A minibinder against a DUF6911 family protein, swap by swap

The starting design was a 65-residue helical minibinder lying across the strands of its target, a DUF6911 family protein from Burkholderiaceae. Nothing was measured in a lab: structures and outcomes alike were computed.

Target sequence: MNMILGGYVLNAEASRTQLHPVVNPDELKLKEYVEIFSSAEGVLAMKVDPEPDFGCVNLTMYSESGCYLLMMSDVIEDGSTNVRTLVDKDKEGGFVTFFGEPFPRRATTTNLNLIFNVFNEFLRGGAVSIDVMP

Starting binder: MKEELRKVLEYYEKKFEELKEEFGEEFGDEEPTVDFFFNPNYSDNQPKYVFVYETIIALKRWLKQ

Here is the predicted structure of the unmutated complex.
């Protein structure tokens, strides 16, 4: 079972720059990739390869204008897919615009260290705490 | 609050079908997959397809809470 880290950065010239895929990154490499998004927009993703029959299968971060959104996909026992997000109960409710689409404000964060910690938890254990992503 | 969330879910469900109708040949019959984020030959439509699909599933979960 391998963890594959990748994604892309959106350039000012309206093109995508693919991140070089990393198989089983160490913590330093993961931090390096996450830090790209301190000033860049795009997508950072980690997927389990081969995809497991059930449990967590991928974690995706979307980055726009210093705002971040996480989605974790998992397959439950009946074969259906579930998607979890962050939930920050201390934030105001309602919706923000993310990539031109409405999204719950409480599912967003500006905390890139939180993003790193969640990716690191996923990398190390193949899952994320339901306290962080309910 | 829940009514606003349901309206947003309906918006995404409509957008998902629009993407399938307009770009279905590009997507094929497969469900959206994060593999599109790793493929350098994909168009902007494929990442949008993944985002919309996953958001629908996430919002349905939010509605249950």
């Amino acid at each position: 079972m391998n963890m594959i880290l990748g994604g892309y950065v959106l350039n000012a010239e309206a093109s995508r720059t693919q991140l070089h895929p990393v198989v089983n990154p160490d913590e330093l490499k993961l931090k390096e990739y996450v830090e790209i998004f301190s000033s860049a927009e795009g997508v950072l993703a980690m997927k389990v390869d081969p995809e497991p029959d059930f449990g967590c299968v991928n974690l995706t971060m979307y980055s726009e204008s210093g705002c971040y959104l996480l989605m974790m996909s998992d397959v439950i026992e009946d074969g259906s897919t579930n998607v979890r997000t962050l939930v920050d109960k201390d934030k105001e409710g309602g919706f923000v615009t993310f990539f031109g689409e409405p999204f719950p404000r409480r599912a967003t964060t500006t905390n890139l260290n939180l993003i790193f910690n969640v990716f690191n938890e996923f990398l190390r254990g193949g899952a994320v705490s339901i306290d962080v992503m309910p | 609050m829940k009514e606003e969330l349901r309206k947003v879910l309906e918006y995404y469900e409509k957008k998902f079908e629009e993407l399938k109708e307009e770009f279905g040949e590009e997507f094929g019959d497969e469900e959206p997959t994060v593999d599109f984020f790793f493929n350098p030959n994909y168009s902007d439509n494929q990442p949008k397809y993944v985002f919309v699909y996953e958001t629908i599933i996430a919002l349905k979960r939010w509605l249950k809470q």

The binder's first helix ran along target F95, E101 and P102. Its second set F37 and F38 against the strands, and the following loop passed target R16 and Q18. Its third stretched from target Y8, across M71 and V83, to the region around P104. Each mutant was compared with the template, meaning the best design so far, initially this one.

The mutant V34L+R61M behaved, in the prediction, as a weaker binder than the template. In the second helix, leucine kept valine's contact with target N58 but lost K47. In the third, arginine had rested against target R84 and hydrogen-bonded to the P134 backbone, whereas methionine met only N82. Methionine cannot donate that bond, a plausible cost, although either swap could have been responsible.

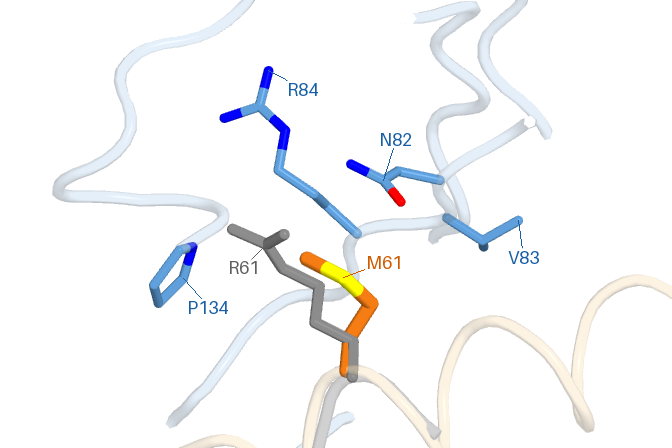
R61M near target N82, V83, R84 and P134, with the old side chain gray, the new one orange and target residues blue. Dashes in these pictures mark polar contacts in a single prediction; the description keeps to bonds found in a majority of the models.

For P40I+D44N, the computed comparison came out about even. Loop residue P40 had leaned on target Q18, and isoleucine, which has the backbone NH that proline lacks, lay against R16 and Q18 and made backbone hydrogen bonds to both. Meanwhile, neutralizing D44 reduced its salt bridge with target R16 to a hydrogen bond. Gains and losses may have cancelled.

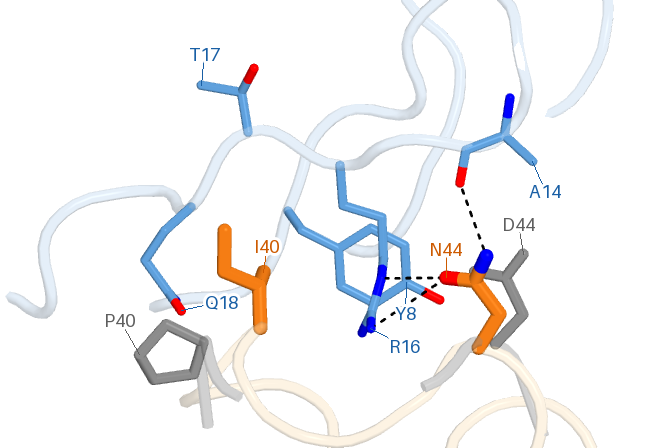
P40I and D44N with target Y8, A14, R16, T17 and Q18.

Carrying F37Y+I57M, the binder was predicted to be no different from the template. Tyrosine kept phenylalanine's seat among target Y8, V43, T60 and Y62, and added a hydrogen bond to Y62. In the third helix, methionine held target V83 but gave up isoleucine's contacts with T81 and N82, perhaps offsetting the new bond.

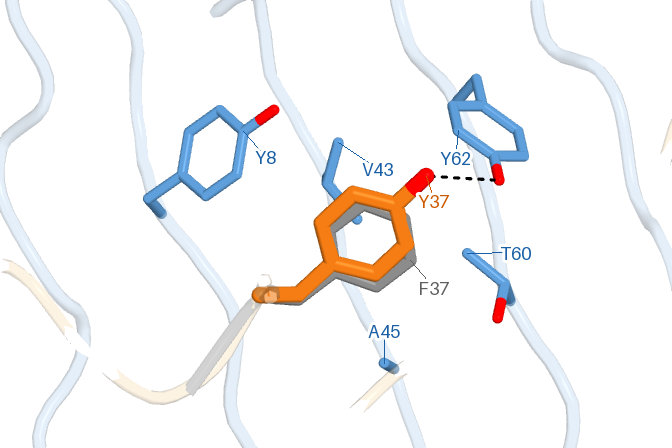
F37Y among target Y8, V43, A45, T60 and Y62.

Introduced into the template, Y12N+V50A produced a loss in predicted binding. Y12, in the first helix, had covered target E101 and P102 and hydrogen-bonded to the P102 backbone. The much shorter asparagine only grazed E101, and nearby binder K15 lost its salt bridge to that glutamate. V50 had merely brushed target Y62 and alanine made no lasting contact, so the missing ring seemed the likelier cause.

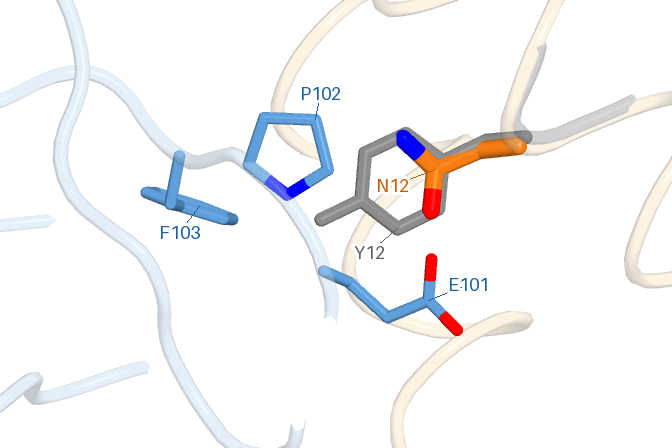
Y12N beside target E101, P102 and F103.

The model suggested that Y42F+E54D left affinity where it was. Phenylalanine kept the loop's backbone bond to target R16 and settled against Y8 and R16. In the third helix, E54 had touched target M71 and V83 and hydrogen-bonded to S73. Aspartate, a carbon shorter, retained only V83, so either those contacts mattered little or the loop compensated.

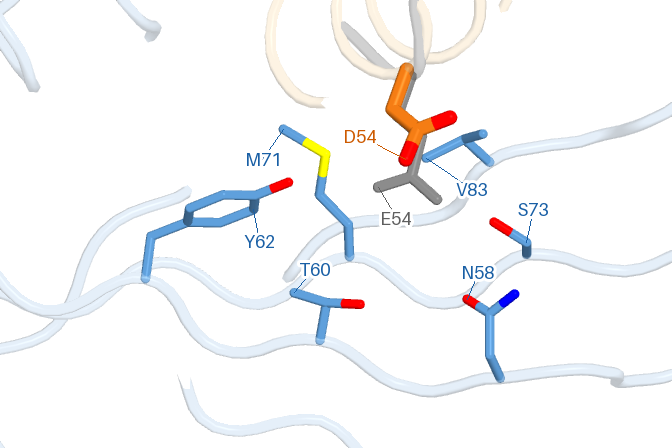
E54D with target N58, T60, Y62, M71, S73 and V83.

When introduced into this binder, K15H+D35Q had no clear effect on predicted binding. Each swap traded a salt bridge for a hydrogen bond, histidine with target E101 and glutamine with target K47. Binder D44 also lost its bridge to target R16, which found new backbone partners in binder F36 and N39. Neutral polar contacts appeared to be adequate substitutes here.

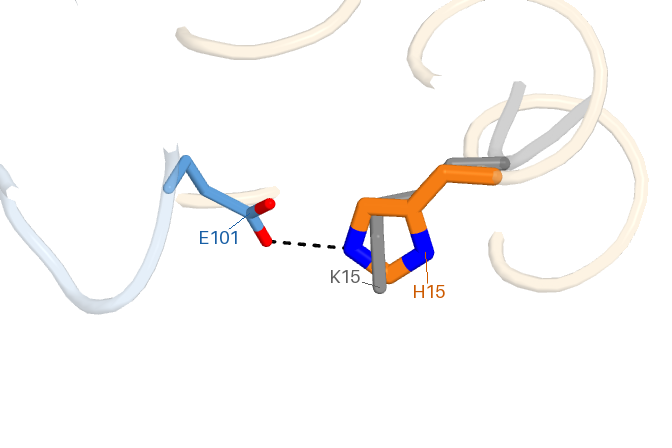
K15H beside target E101.

The mutant F38L+W62Y was modelled as a poorer binder than the template. F38 had spread over target I4, L5, G6, A45 and K47, while leucine reached only G6 and K47. Glycines leave a strand's surface open, which probably suits a broad ring. Near the end of the third helix, tyrosine kept tryptophan's hydrogen bond to target T85 and its contact with P104, but lost V87, R106 and A107. Both side chains shrank, and the cost could not be divided between them.

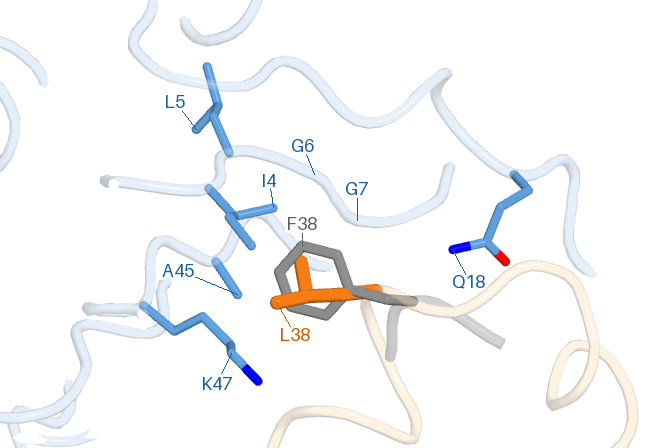
F38L over target I4, L5, G6, G7, Q18, A45 and K47.

Set against the template, F37L+Q65N was computed to be roughly equivalent. Leucine only skimmed the site that the ring had filled, including target Y8, V43 and T60. At the binder's tip, asparagine dropped glutamine's faint contact with target P134. The contacts did not explain why losing this ring was tolerated.

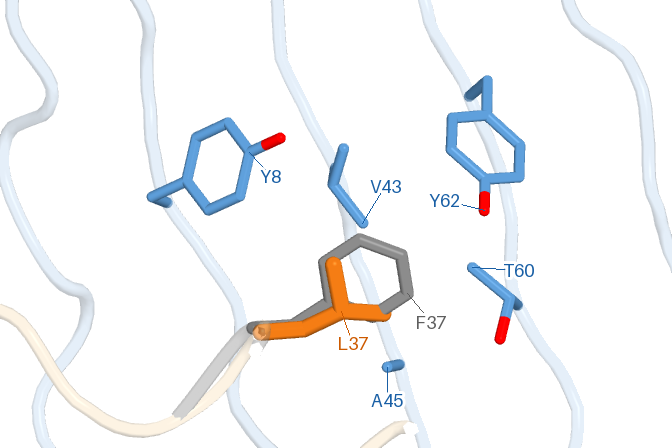
F37L among target Y8, V43, A45, T60 and Y62.

With E4Q+E54A, the binder was expected to hold about as well as the template. Glutamine lay against target F95 just as glutamate had, so that first-helix contact seemed not to need a charge. Alanine gave up the bond to target S73 and scarcely reached M71 and V83, suggesting that E54 contributed little.

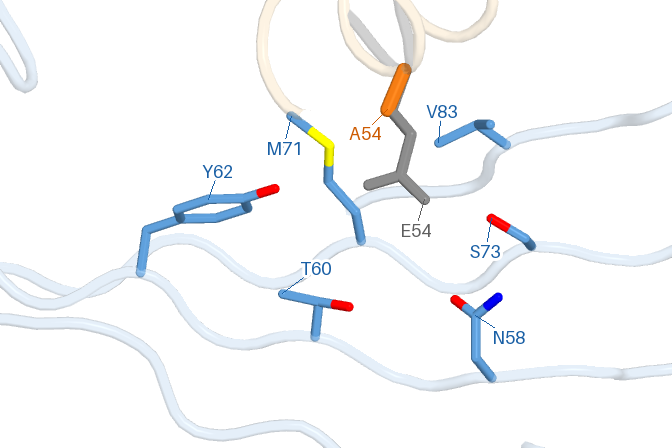
E54A with target N58, T60, Y62, M71, S73 and V83.

Placed in the template, K15Y+E54F produced no net change in predicted binding. Tyrosine stayed against target E101 without lysine's salt bridge. Phenylalanine met target V83 but lost M71 and S73, and binder I57 let go of target T81. The added aromatic bulk apparently found no pocket to fill.

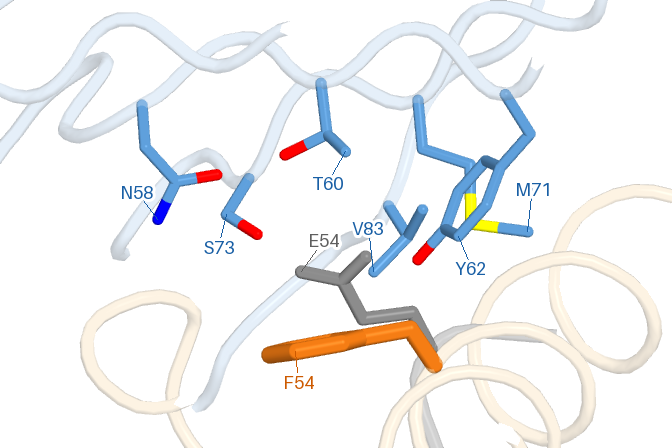
E54F with target N58, T60, Y62, M71, S73 and V83.

By the model's account, L5D+E54Q left affinity about unchanged. Aspartate still touched target F95 from the first helix, though it is a less natural partner for a ring than leucine. Glutamine, similar in size to glutamate, kept target M71 and V83 and moved its hydrogen bond from S73 to Y62.

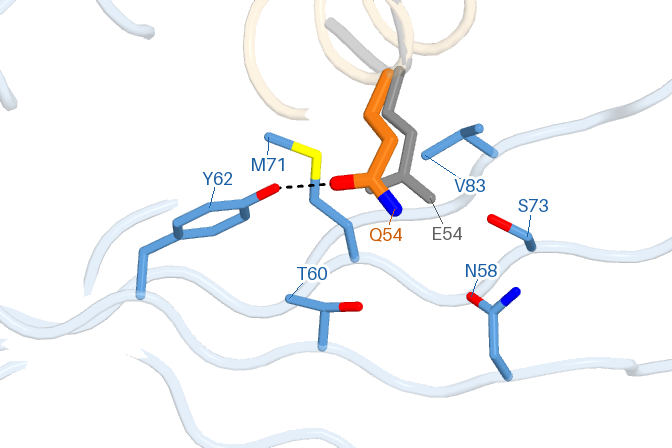
E54Q with target N58, T60, Y62, M71, S73 and V83.

The pair E4S+Y42K made no evident difference to computed binding. Serine, being short, nearly lost contact with target F95. Lysine preserved tyrosine's bond to target R16 despite bringing a like charge, presumably because the bond came from the binder's backbone.

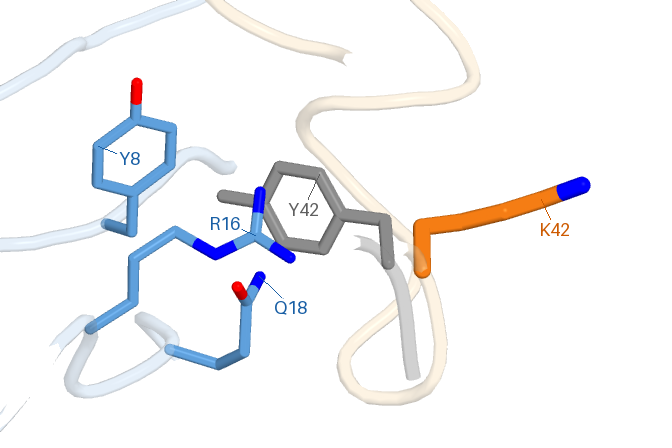
Y42K near target Y8, R16 and Q18.

The mutant F37Y+E54R behaved in the model much like the template. Tyrosine again bonded to target Y62. The long arginine hydrogen-bonded to target N58, T60, Y62, S73 and the M71 backbone, while contacts with target L5, K47 and T81 thinned elsewhere. Polar groups pay to shed water, which may be why a richer network brought no net gain.

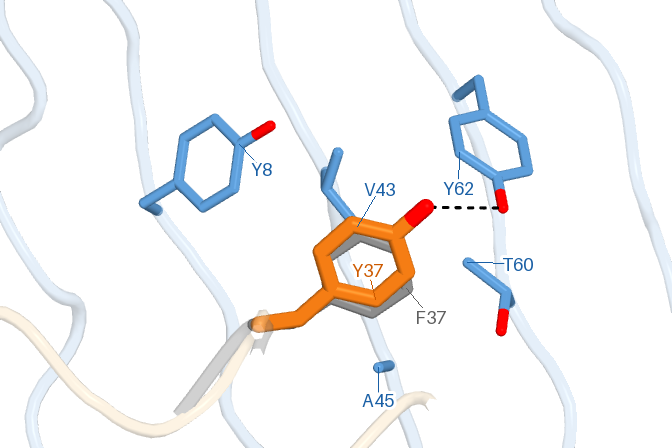
F37Y among target Y8, V43, A45, T60 and Y62.

For S43T+K48Q, the prediction was a tie with the template. Threonine, like serine before it in the loop, only brushed target R16. Early in the third helix, glutamine exchanged lysine's salt bridge with target E101 for a hydrogen bond to the F99 backbone. Once more, a neutral donor seemed able to stand in for a charge.

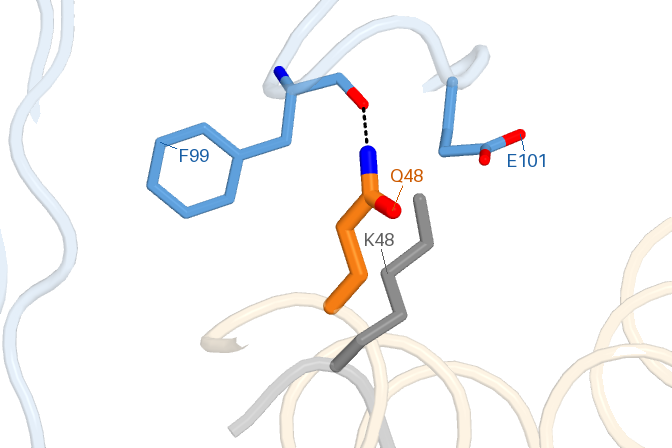
K48Q beside target F99 and E101.

Carrying T55S+I57L, the binder was predicted to be stronger than the template. Serine kept threonine's contact with target F103, and leucine kept T81 and V83 while releasing N82. Binder A58 now reached target F103 as F51 left it, and binder K48 bonded to the target's F99 backbone. Both swaps removed a beta-branched side chain, a shape that helices accommodate poorly, so the third helix may have settled more comfortably. Neither was tested alone, and both were carried into the new template.

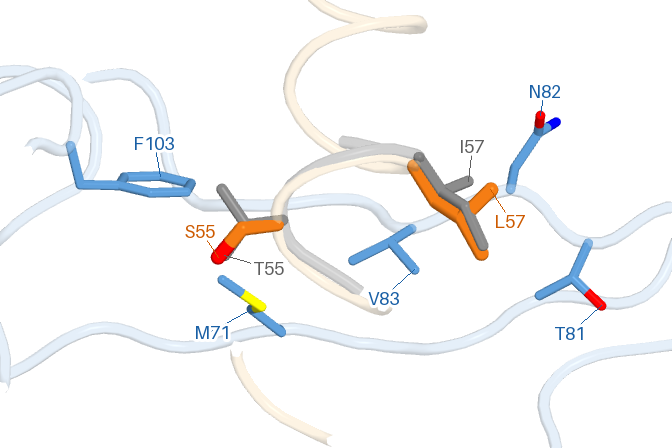
I57L and T55S with target M71, T81, N82, V83 and F103.

Introduced into that template, F37Y+P47L produced a gain in predicted binding. Tyrosine added its bond to target Y62, and leucine took over proline's contacts with target Y8 and R16. Binder D44 regained its salt bridge to R16, lost in the previous step. Replacing proline may have steadied the early part of the third helix. F37Y had appeared before without a net gain, but with other partners and an earlier template, so the credit stayed with the pair. Both swaps were kept.

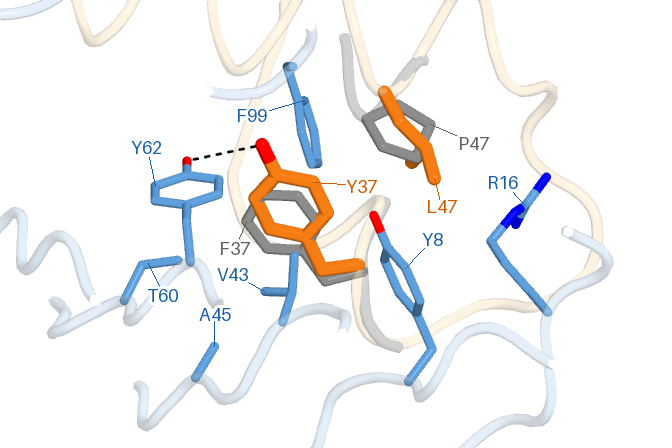
F37Y and P47L with target Y8, R16, V43, A45, T60, Y62 and F99.

The model suggested that M1S+Y42A left affinity level with this updated template. The binder's first residue had no lasting target contact as either methionine or serine. Alanine maintained the backbone bond to target R16, as phenylalanine and lysine had, which again pointed to a main-chain role for position 42.

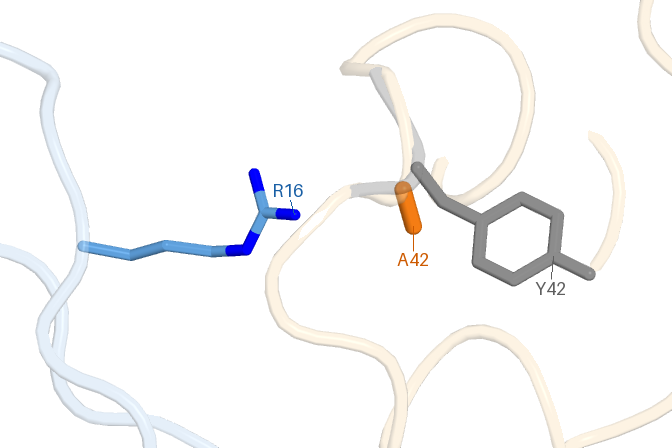
Y42A beside target R16.

The best design overall was therefore the starting binder with F37Y+P47L+T55S+I57L. It was predicted to bind far better than the start, with a confidently modelled interface.

Final binder: MKEELRKVLEYYEKKFEELKEEFGEEFGDEEPTVDFYFNPNYSDNQLKYVFVYESILALKRWLKQ

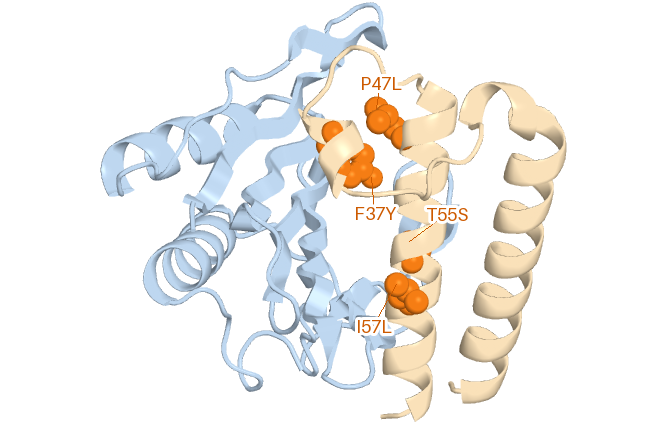
The whole final complex, with the target pale blue, the binder pale orange and side chains that differ from the start as orange spheres.

For this target, the predictions favored broad aromatic coverage: binder Y12 over target E101 and P102, F38 over the strands around G6 and A45, and W62 between V87 and A107. Binder F51, never varied, sat centrally against target Y62, L69 and M71, and R61 supplied a donor to the target's P134 backbone. Mutants that shrank Y12, shrank F38 and W62, or replaced R61 alongside V34 were predicted to be weaker. Such swaps looked best avoided, though each was seen only in a pair.

The favored additions, also paired, were serine at binder 55 against target F103 with leucine at 57 against T81 and V83, and tyrosine at 37 bonding to target Y62 with leucine at 47 against Y8 and R16. Binder position 42 appeared to need only its backbone, position 54 accepted small, aromatic and oppositely charged side chains, and the salt bridges tested seemed replaceable. Overall, the predictions favored keeping the aromatic anchors and refining the fit of the third helix over simply adding polar contacts.